A helical minibinder against a YbaB/EbfC family protein

A phenylalanine near the C terminus of the target offered an aromatic ring at one edge of the binding site, most of which was formed by helices bearing aliphatic side chains among charged ones. The target was a YbaB/EbfC family DNA-binding protein from Streptosporangiaceae, and the binder was a three-helix design of 65 residues.

Target sequence: MGDAPEARGKEQPVYNLDADPANWREGDLERDAERAAKIMAWVEEARDELESIVGEGEAGEGQIKVTTTADGLVRDVVVTRRAMRLDSRTLAEQLLLAVGRAQDDAERRGRAMLDEALGEVLPPGTLDLGVVEEEQGRLLRLFERP

Starting binder sequence: SEAEEFIRRLRENFLRMGRTDRLLLTILLKLIAAVLEESGRSPEHQIKILSRAFDEFVEESRRRR

All structures and mutational effects came from calculations on the interface, and none was measured in an experiment.

In the starting model, binder helix 1 lay against that phenylalanine, target F143. Helix 2 ran through the middle of the site, from target D71 past V43 and I39, and helix 3 followed the target helix from L29 to E51. Each step introduced several mutations into the parent, meaning the best binder up to that point.

The first step combined F14→L, H45→F, A53→E and R64→Y, and predicted affinity decreased sharply. No reliable binding pose emerged, so the new contacts were unknown. In the parent, F14 had rested against target L139, L140 and F143, H45 had hydrogen bonded to target D32, and R64 had formed salt bridges with target E44, D48 and E51. Neutral tyrosine could not supply that charge, but any of the mutations might have contributed.

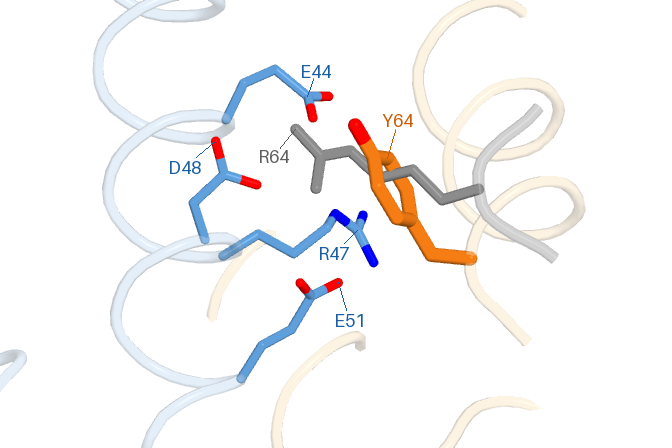
R64→Y near target E44, R47, D48 and E51, with the old side chain in gray, the new one in orange and target residues in blue. The close-ups each come from a single predicted structure, whose polar contacts are dashed; the text counts only contacts that most of the models share.

With L10→Q, R11→M, I32→Q and E60→D, the decrease in predicted affinity was again large. Q10 lost contact with target F143, while M11 kept it but lacked the arginine's hydrogen bonds to the target backbone. In helix 2, Q32 touched target I39 but no longer A36, and the shorter D60 still faced the like charge of target E44. The pose shifted, perhaps because two hydrophobic contacts had been handed to polar side chains.

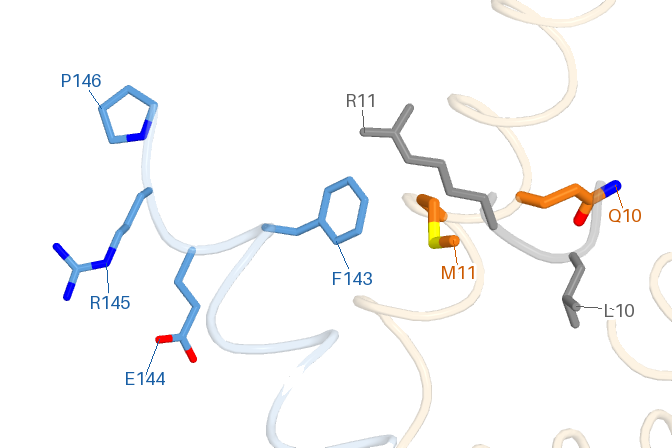
R11→M and L10→Q beside target F143, E144, R145 and P146.

Predicted affinity decreased with L31→F, I32→M and E60→Y. F31 and M32 kept their predecessors' partners, including target I39, and Y60 traded an unfavorable charge for a hydrogen bond to target D48. However, binder L24 and L28 lost contact with target V43 and I39, respectively. The larger side chains may have disturbed the seating of helix 2.

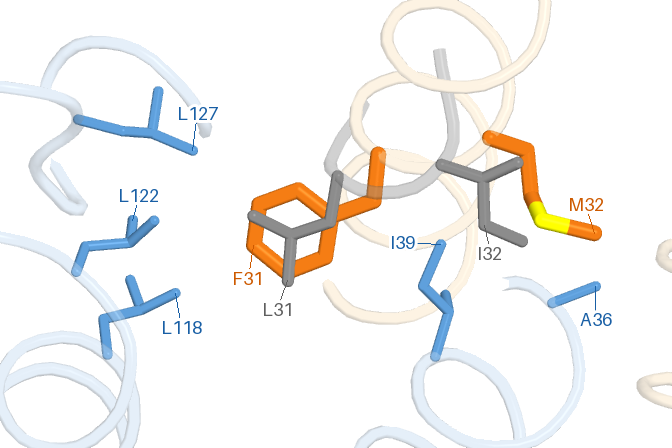
L31→F and I32→M among target A36, I39, L118, L122 and L127.

The step carrying R22→E, L24→R and R41→G produced a large decrease in predicted affinity, and the binder could not be placed with confidence. L24 had sat against target V43, R47 and L50, a poor setting for another positive charge. R22 had lain along target Q136 and L140, and R41 had paired with target D28 and D32 through salt bridges that glycine cannot make.

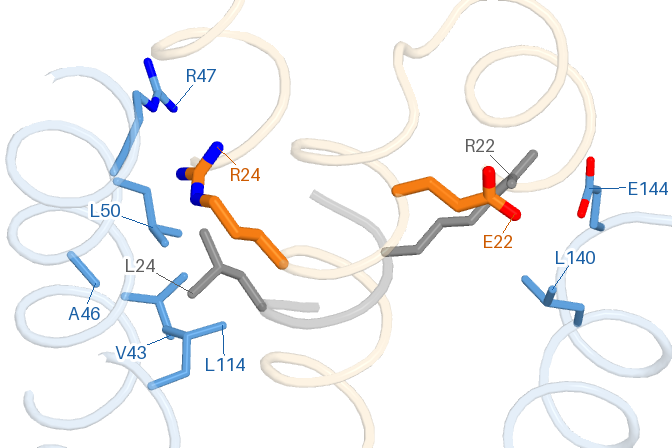
L24→R and R22→E with target V43, A46, R47, L50 and L140.

Next came V35→A, E38→D, E56→V and F57→V, which decreased predicted affinity substantially. The F57 ring had covered target M40, V43 and R47, whereas valine only grazed them. A35 and D38 made polar contacts with target R35, and V56 reached target M40, but these gains apparently did not make up for the lost coverage.

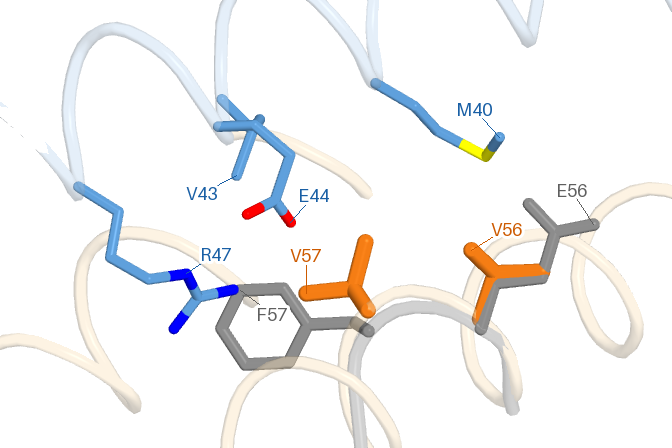
F57→V and E56→V opposite target M40, V43, E44 and R47.

R19→P, T20→N, D21→N and R52→Q left predicted affinity essentially unchanged, and the parent was retained. P19 leaned against target D71 and E107, N20 hydrogen bonded to the target backbone at A70 and A106, and N21 exchanged a salt bridge with target R47 for hydrogen bonds to D71. The start of helix 2 seemed able to grip this loop in more than one way.

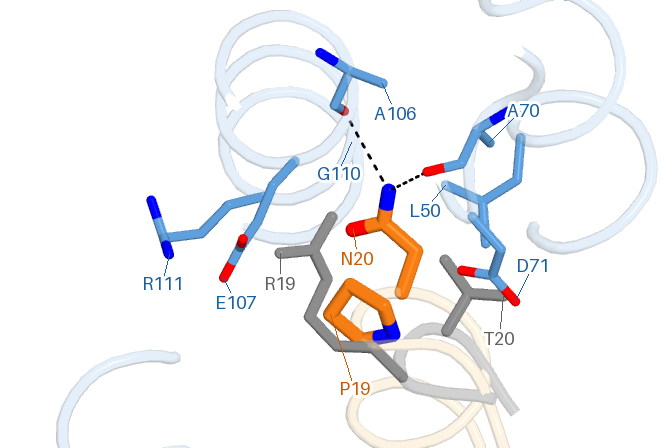
T20→N and R19→P near target L50, A70, D71, A106 and E107.

When R19→P was combined with R22→Q, L23→K and S61→A, predicted affinity stayed about level. K23 formed a salt bridge with target E133 and laid its aliphatic stem against target L114 and L129, while Q22 hydrogen bonded to target Q136. A61, however, gave up the serine's hydrogen bond to target R47, and binder T20 made less contact with the target loop. Gains and losses may have canceled, and nothing was carried forward.

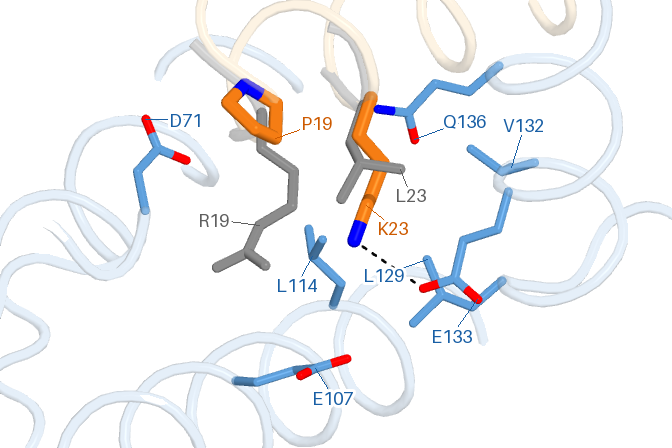
L23→K and R19→P with target D71, L114, L129, E133 and Q136.

A steep decrease in predicted affinity followed L28→K, E38→I, S39→I and F57→L. L28 had fitted against target I39, M40 and V43, and although lysine reached target E44 for a salt bridge, it left I39. Leucine at binder position 57 held only target M40, and isoleucine at 39 could not hydrogen bond to target R35 as serine had. The new ion pair was probably a poor exchange for hydrophobic packing.

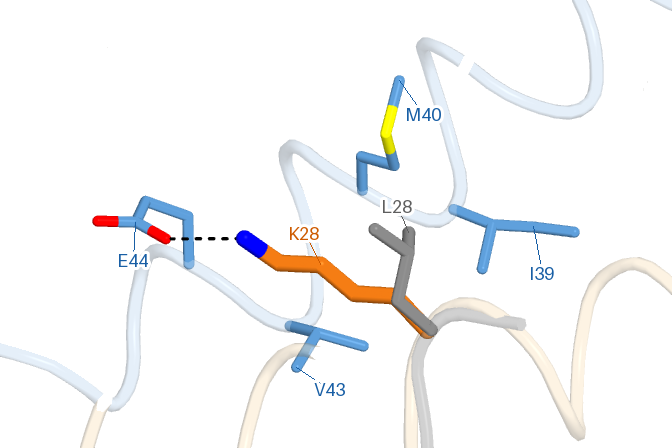
L28→K against target I39, M40, V43 and E44.

R11→F, F14→M and R19→W together decreased predicted affinity. W19 kept its hydrogen bonds to the target loop and added contact with target E107. The more obvious losses were in helix 1, where F11 touched target F143 without the arginine's hydrogen bonds, and M14 merely brushed target L140 in place of the broad contact made by the ring.

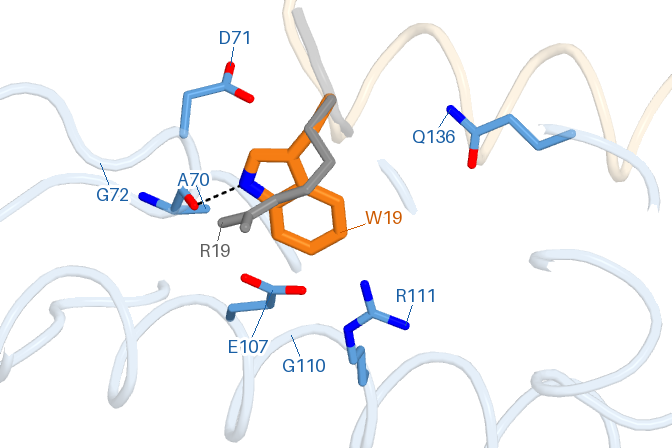
R19→W beside target A70, D71, G72 and E107.

For L23→S, T26→H, S42→Y and H45→N, predicted affinity decreased greatly and the model gave no dependable pose. L23 had contacted target E133 and Q136, T26 had fitted against target V132 and E135, and H45 had rested on target D28 and L29. S42 had only skimmed target W24. Without a pose, the loss could not be traced to particular contacts.

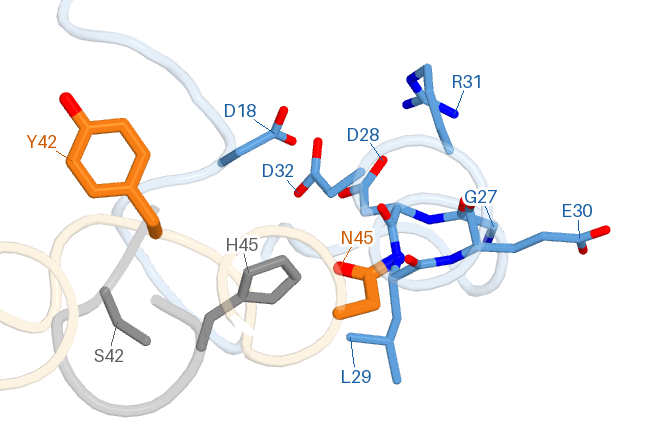
H45→N and S42→Y near target D28, L29 and D32, with the variant superimposed on the parent's pose.

The combination of L23→K, K30→M and A53→S increased predicted affinity and became the new parent. K23 formed salt bridges with both target E107 and E133 while contacting L114 and L129, so a long chain with a charged tip seemed well matched to this mixed surface. M30 kept target L127 and E135 and added V132, whereas S53 hardly engaged the target. Since L23→K had also appeared in a neutral step, it could not be credited alone.

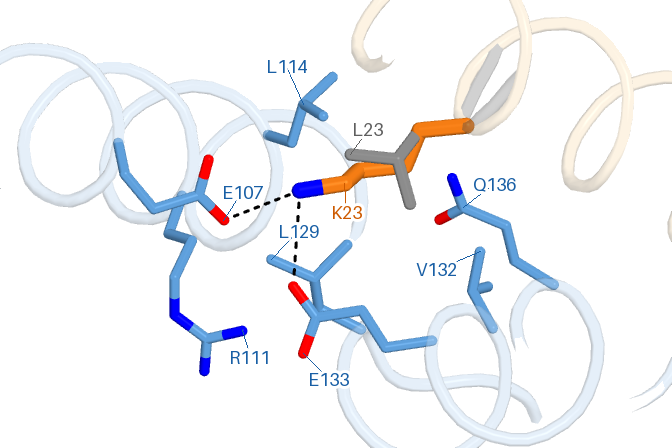
L23→K among target E107, R111, L114, L129 and E133.

On that background, I7→M, G18→T, L31→M and A34→M increased predicted affinity, and all four were carried forward. M7 reached target F143 and M34 reached target L127, both from positions that had made no lasting contact. T18 settled against target D71, which glycine had scarcely touched. M31 kept target I39 and exchanged L122 and L127 for W42. The gain plausibly came from enlarging the interface at its edges while preserving its center.

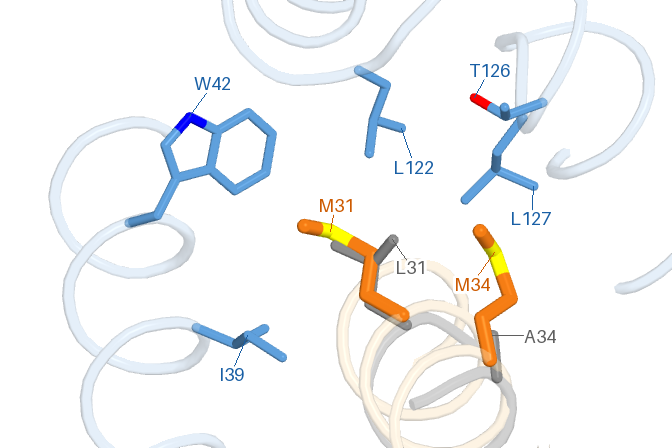
L31→M and A34→M with target I39, W42, L122 and L127.

Predicted affinity hardly moved with R16→G, R52→Q and E56→A, so the parent stayed. Binder position 16 was out of contact before and after, R52 had only grazed target A33, and position 56 remained at the fringe of target M40. These side chains apparently contributed little to the interface.

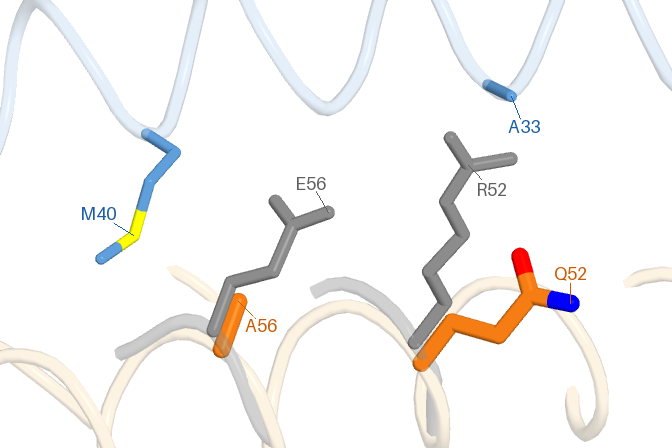
E56→A and R52→Q near target A33 and M40.

Introducing F14→Y, L15→Y, L28→F and F57→T decreased predicted affinity. The three new aromatic residues kept the same partners, with Y14 and Y15 on target F143 and F28 on target I39, M40 and V43. T57, by contrast, lost target V43 and R47 and only just reached M40. This echoed the other small replacements for F57, although binder R22 also lost its contacts with target Q136 and L140.

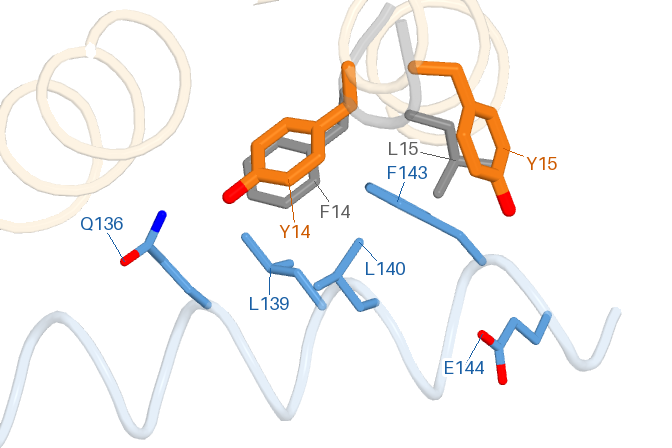
F14→Y and L15→Y against target L139, L140 and F143.

M30→Q, E44→A and R52→L had no appreciable effect on predicted affinity and were not kept. Q30 retained target L127 and E135 but lost V132, while binder A44 and L52 made no persistent contact. Methionine therefore seemed dispensable at position 30, at least in this background.

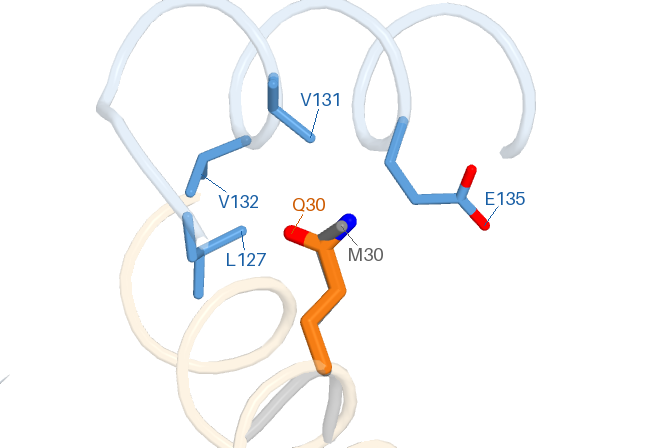
M30→Q beside target L127, V131, V132 and E135.

The step with T18→I, D21→E and T26→R decreased predicted affinity markedly. E21 preserved the salt bridge to target R47, but R26 kept only target Q136, losing the threonine's contacts with V132 and E135. The pose shifted, with I18 meeting target F143 instead of D71 and binder L10 and R11 leaving F143. Arginine may have been too bulky for the space that threonine occupied.

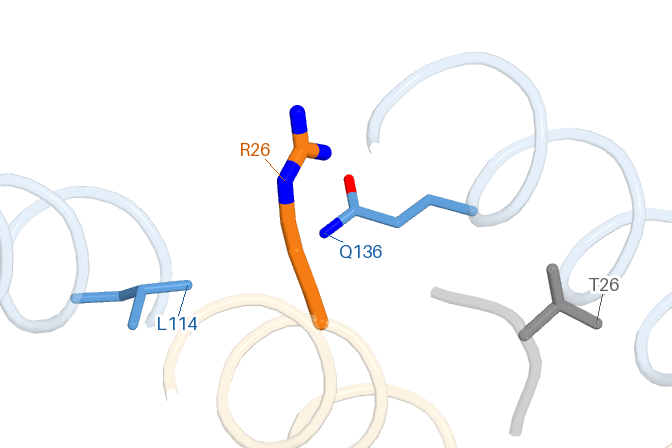
T26→R near target L114 and Q136, with the parent superimposed on the new pose.

A decrease in predicted affinity accompanied R19→Y, T20→Y, V35→W and H45→V. Y19 hydrogen bonded to target E107, Y20 extended to target G110 and L114, and W35 spread over target D32, R35 and A36. However, V45 lost target D28, L29 and D32 and touched W24 instead, while binder K23 lost its salt bridge to E107. The added aromatic surface seemingly did not repay the polar contacts lost.

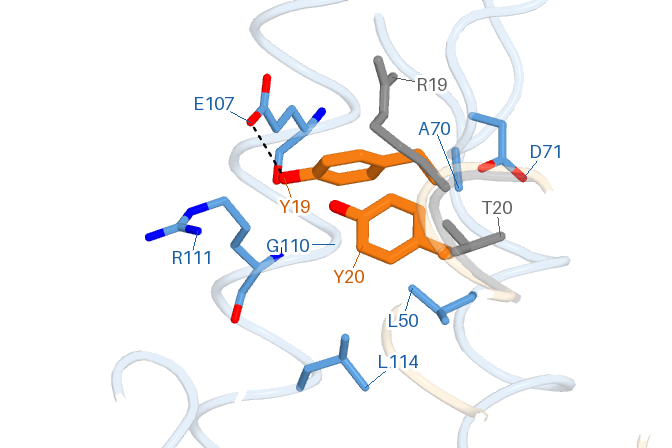
T20→Y and R19→Y with target L50, D71, E107, G110 and L114.

After R19→H, M31→L, S39→W and R64→H, predicted affinity was much the same, and the parent stood. H19 hydrogen bonded to target Q136 instead of D71, L31 regained target L122 and L127, and W39 replaced a hydrogen bond to target R35 with contact across R31, D32 and R35. H64 gave up three salt bridges but hydrogen bonded to target D48, so those bridges were either modest in value or compensated elsewhere.

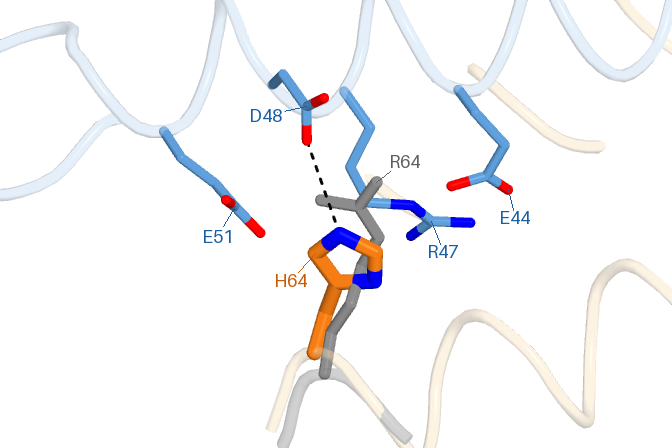
R64→H facing target E44, R47, D48 and E51.

R11→Y, H45→N, E56→P and R64→L brought a decrease in predicted affinity. Y11 stayed against target F143 but lost the hydrogen bonds to the target backbone, N45 no longer engaged the target, and L64 touched target R47 while offering nothing to the surrounding acids. Proline may also have distorted helix 3, where binder S61 lost its hydrogen bond to target R47.

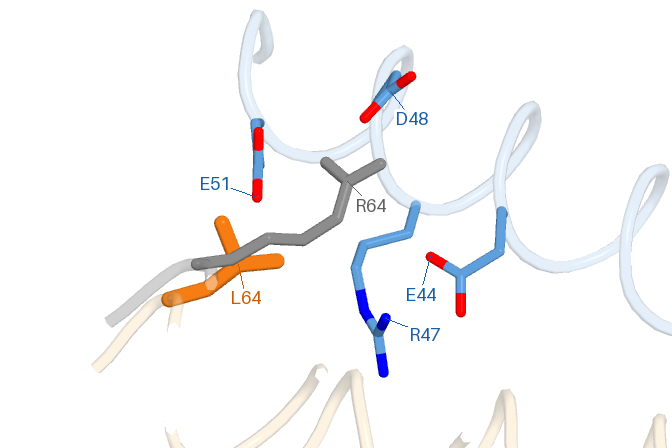
R64→L facing target E44, R47, D48 and E51.

The best design overall thus carried I7→M, G18→T, L23→K, K30→M, L31→M, A34→M and A53→S. It had higher predicted affinity than the starting binder, and its interface was modeled with confidence.

Final binder sequence: SEAEEFMRRLRENFLRMTRTDRKLLTILLMMIAMVLEESGRSPEHQIKILSRSFDEFVEESRRRR

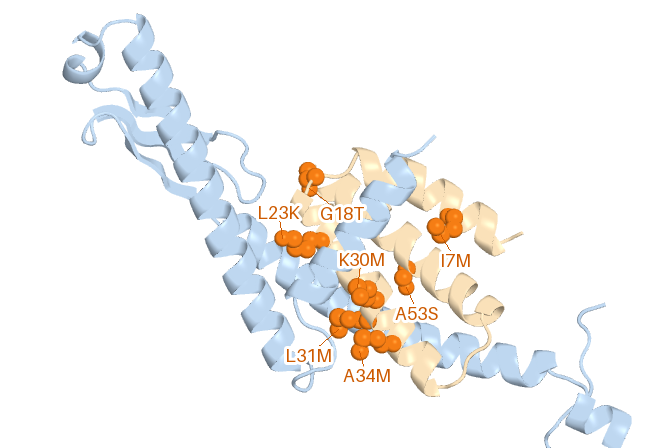
The final complex, with the target in pale blue, the binder in pale orange and side chains that differ from the start as orange spheres.

Because mutations always came in groups, the preferences of single positions remained inferences. The predictions favored a hydrophobic center, with binder L24, L28, I32 and F57 covering the target stretch from A36 to L50, and leucine or methionine at binder position 31. Around target F143, they favored binder L10, the F14 ring and the hydrogen bonding of R11. A compact T26 suited the space by target V132, and H45 suited target D28, L29 and D32. Every step that replaced R11, F14, T26, H45 or F57 decreased predicted affinity.

At the margins, the predictions favored lysine at binder position 23 between target E107 and E133, methionines at 7 and 34 reaching target F143 and L127, and threonine at 18 beside target D71. Binder R41 and R64 complemented acidic patches, although histidine was tolerated at 64, and positions 19, 30 and 52 also accepted alternatives. The changes to avoid, on these predictions, were charged or polar side chains in the hydrophobic center, smaller replacements for F57, and added bulk that displaced existing hydrogen bonds and salt bridges.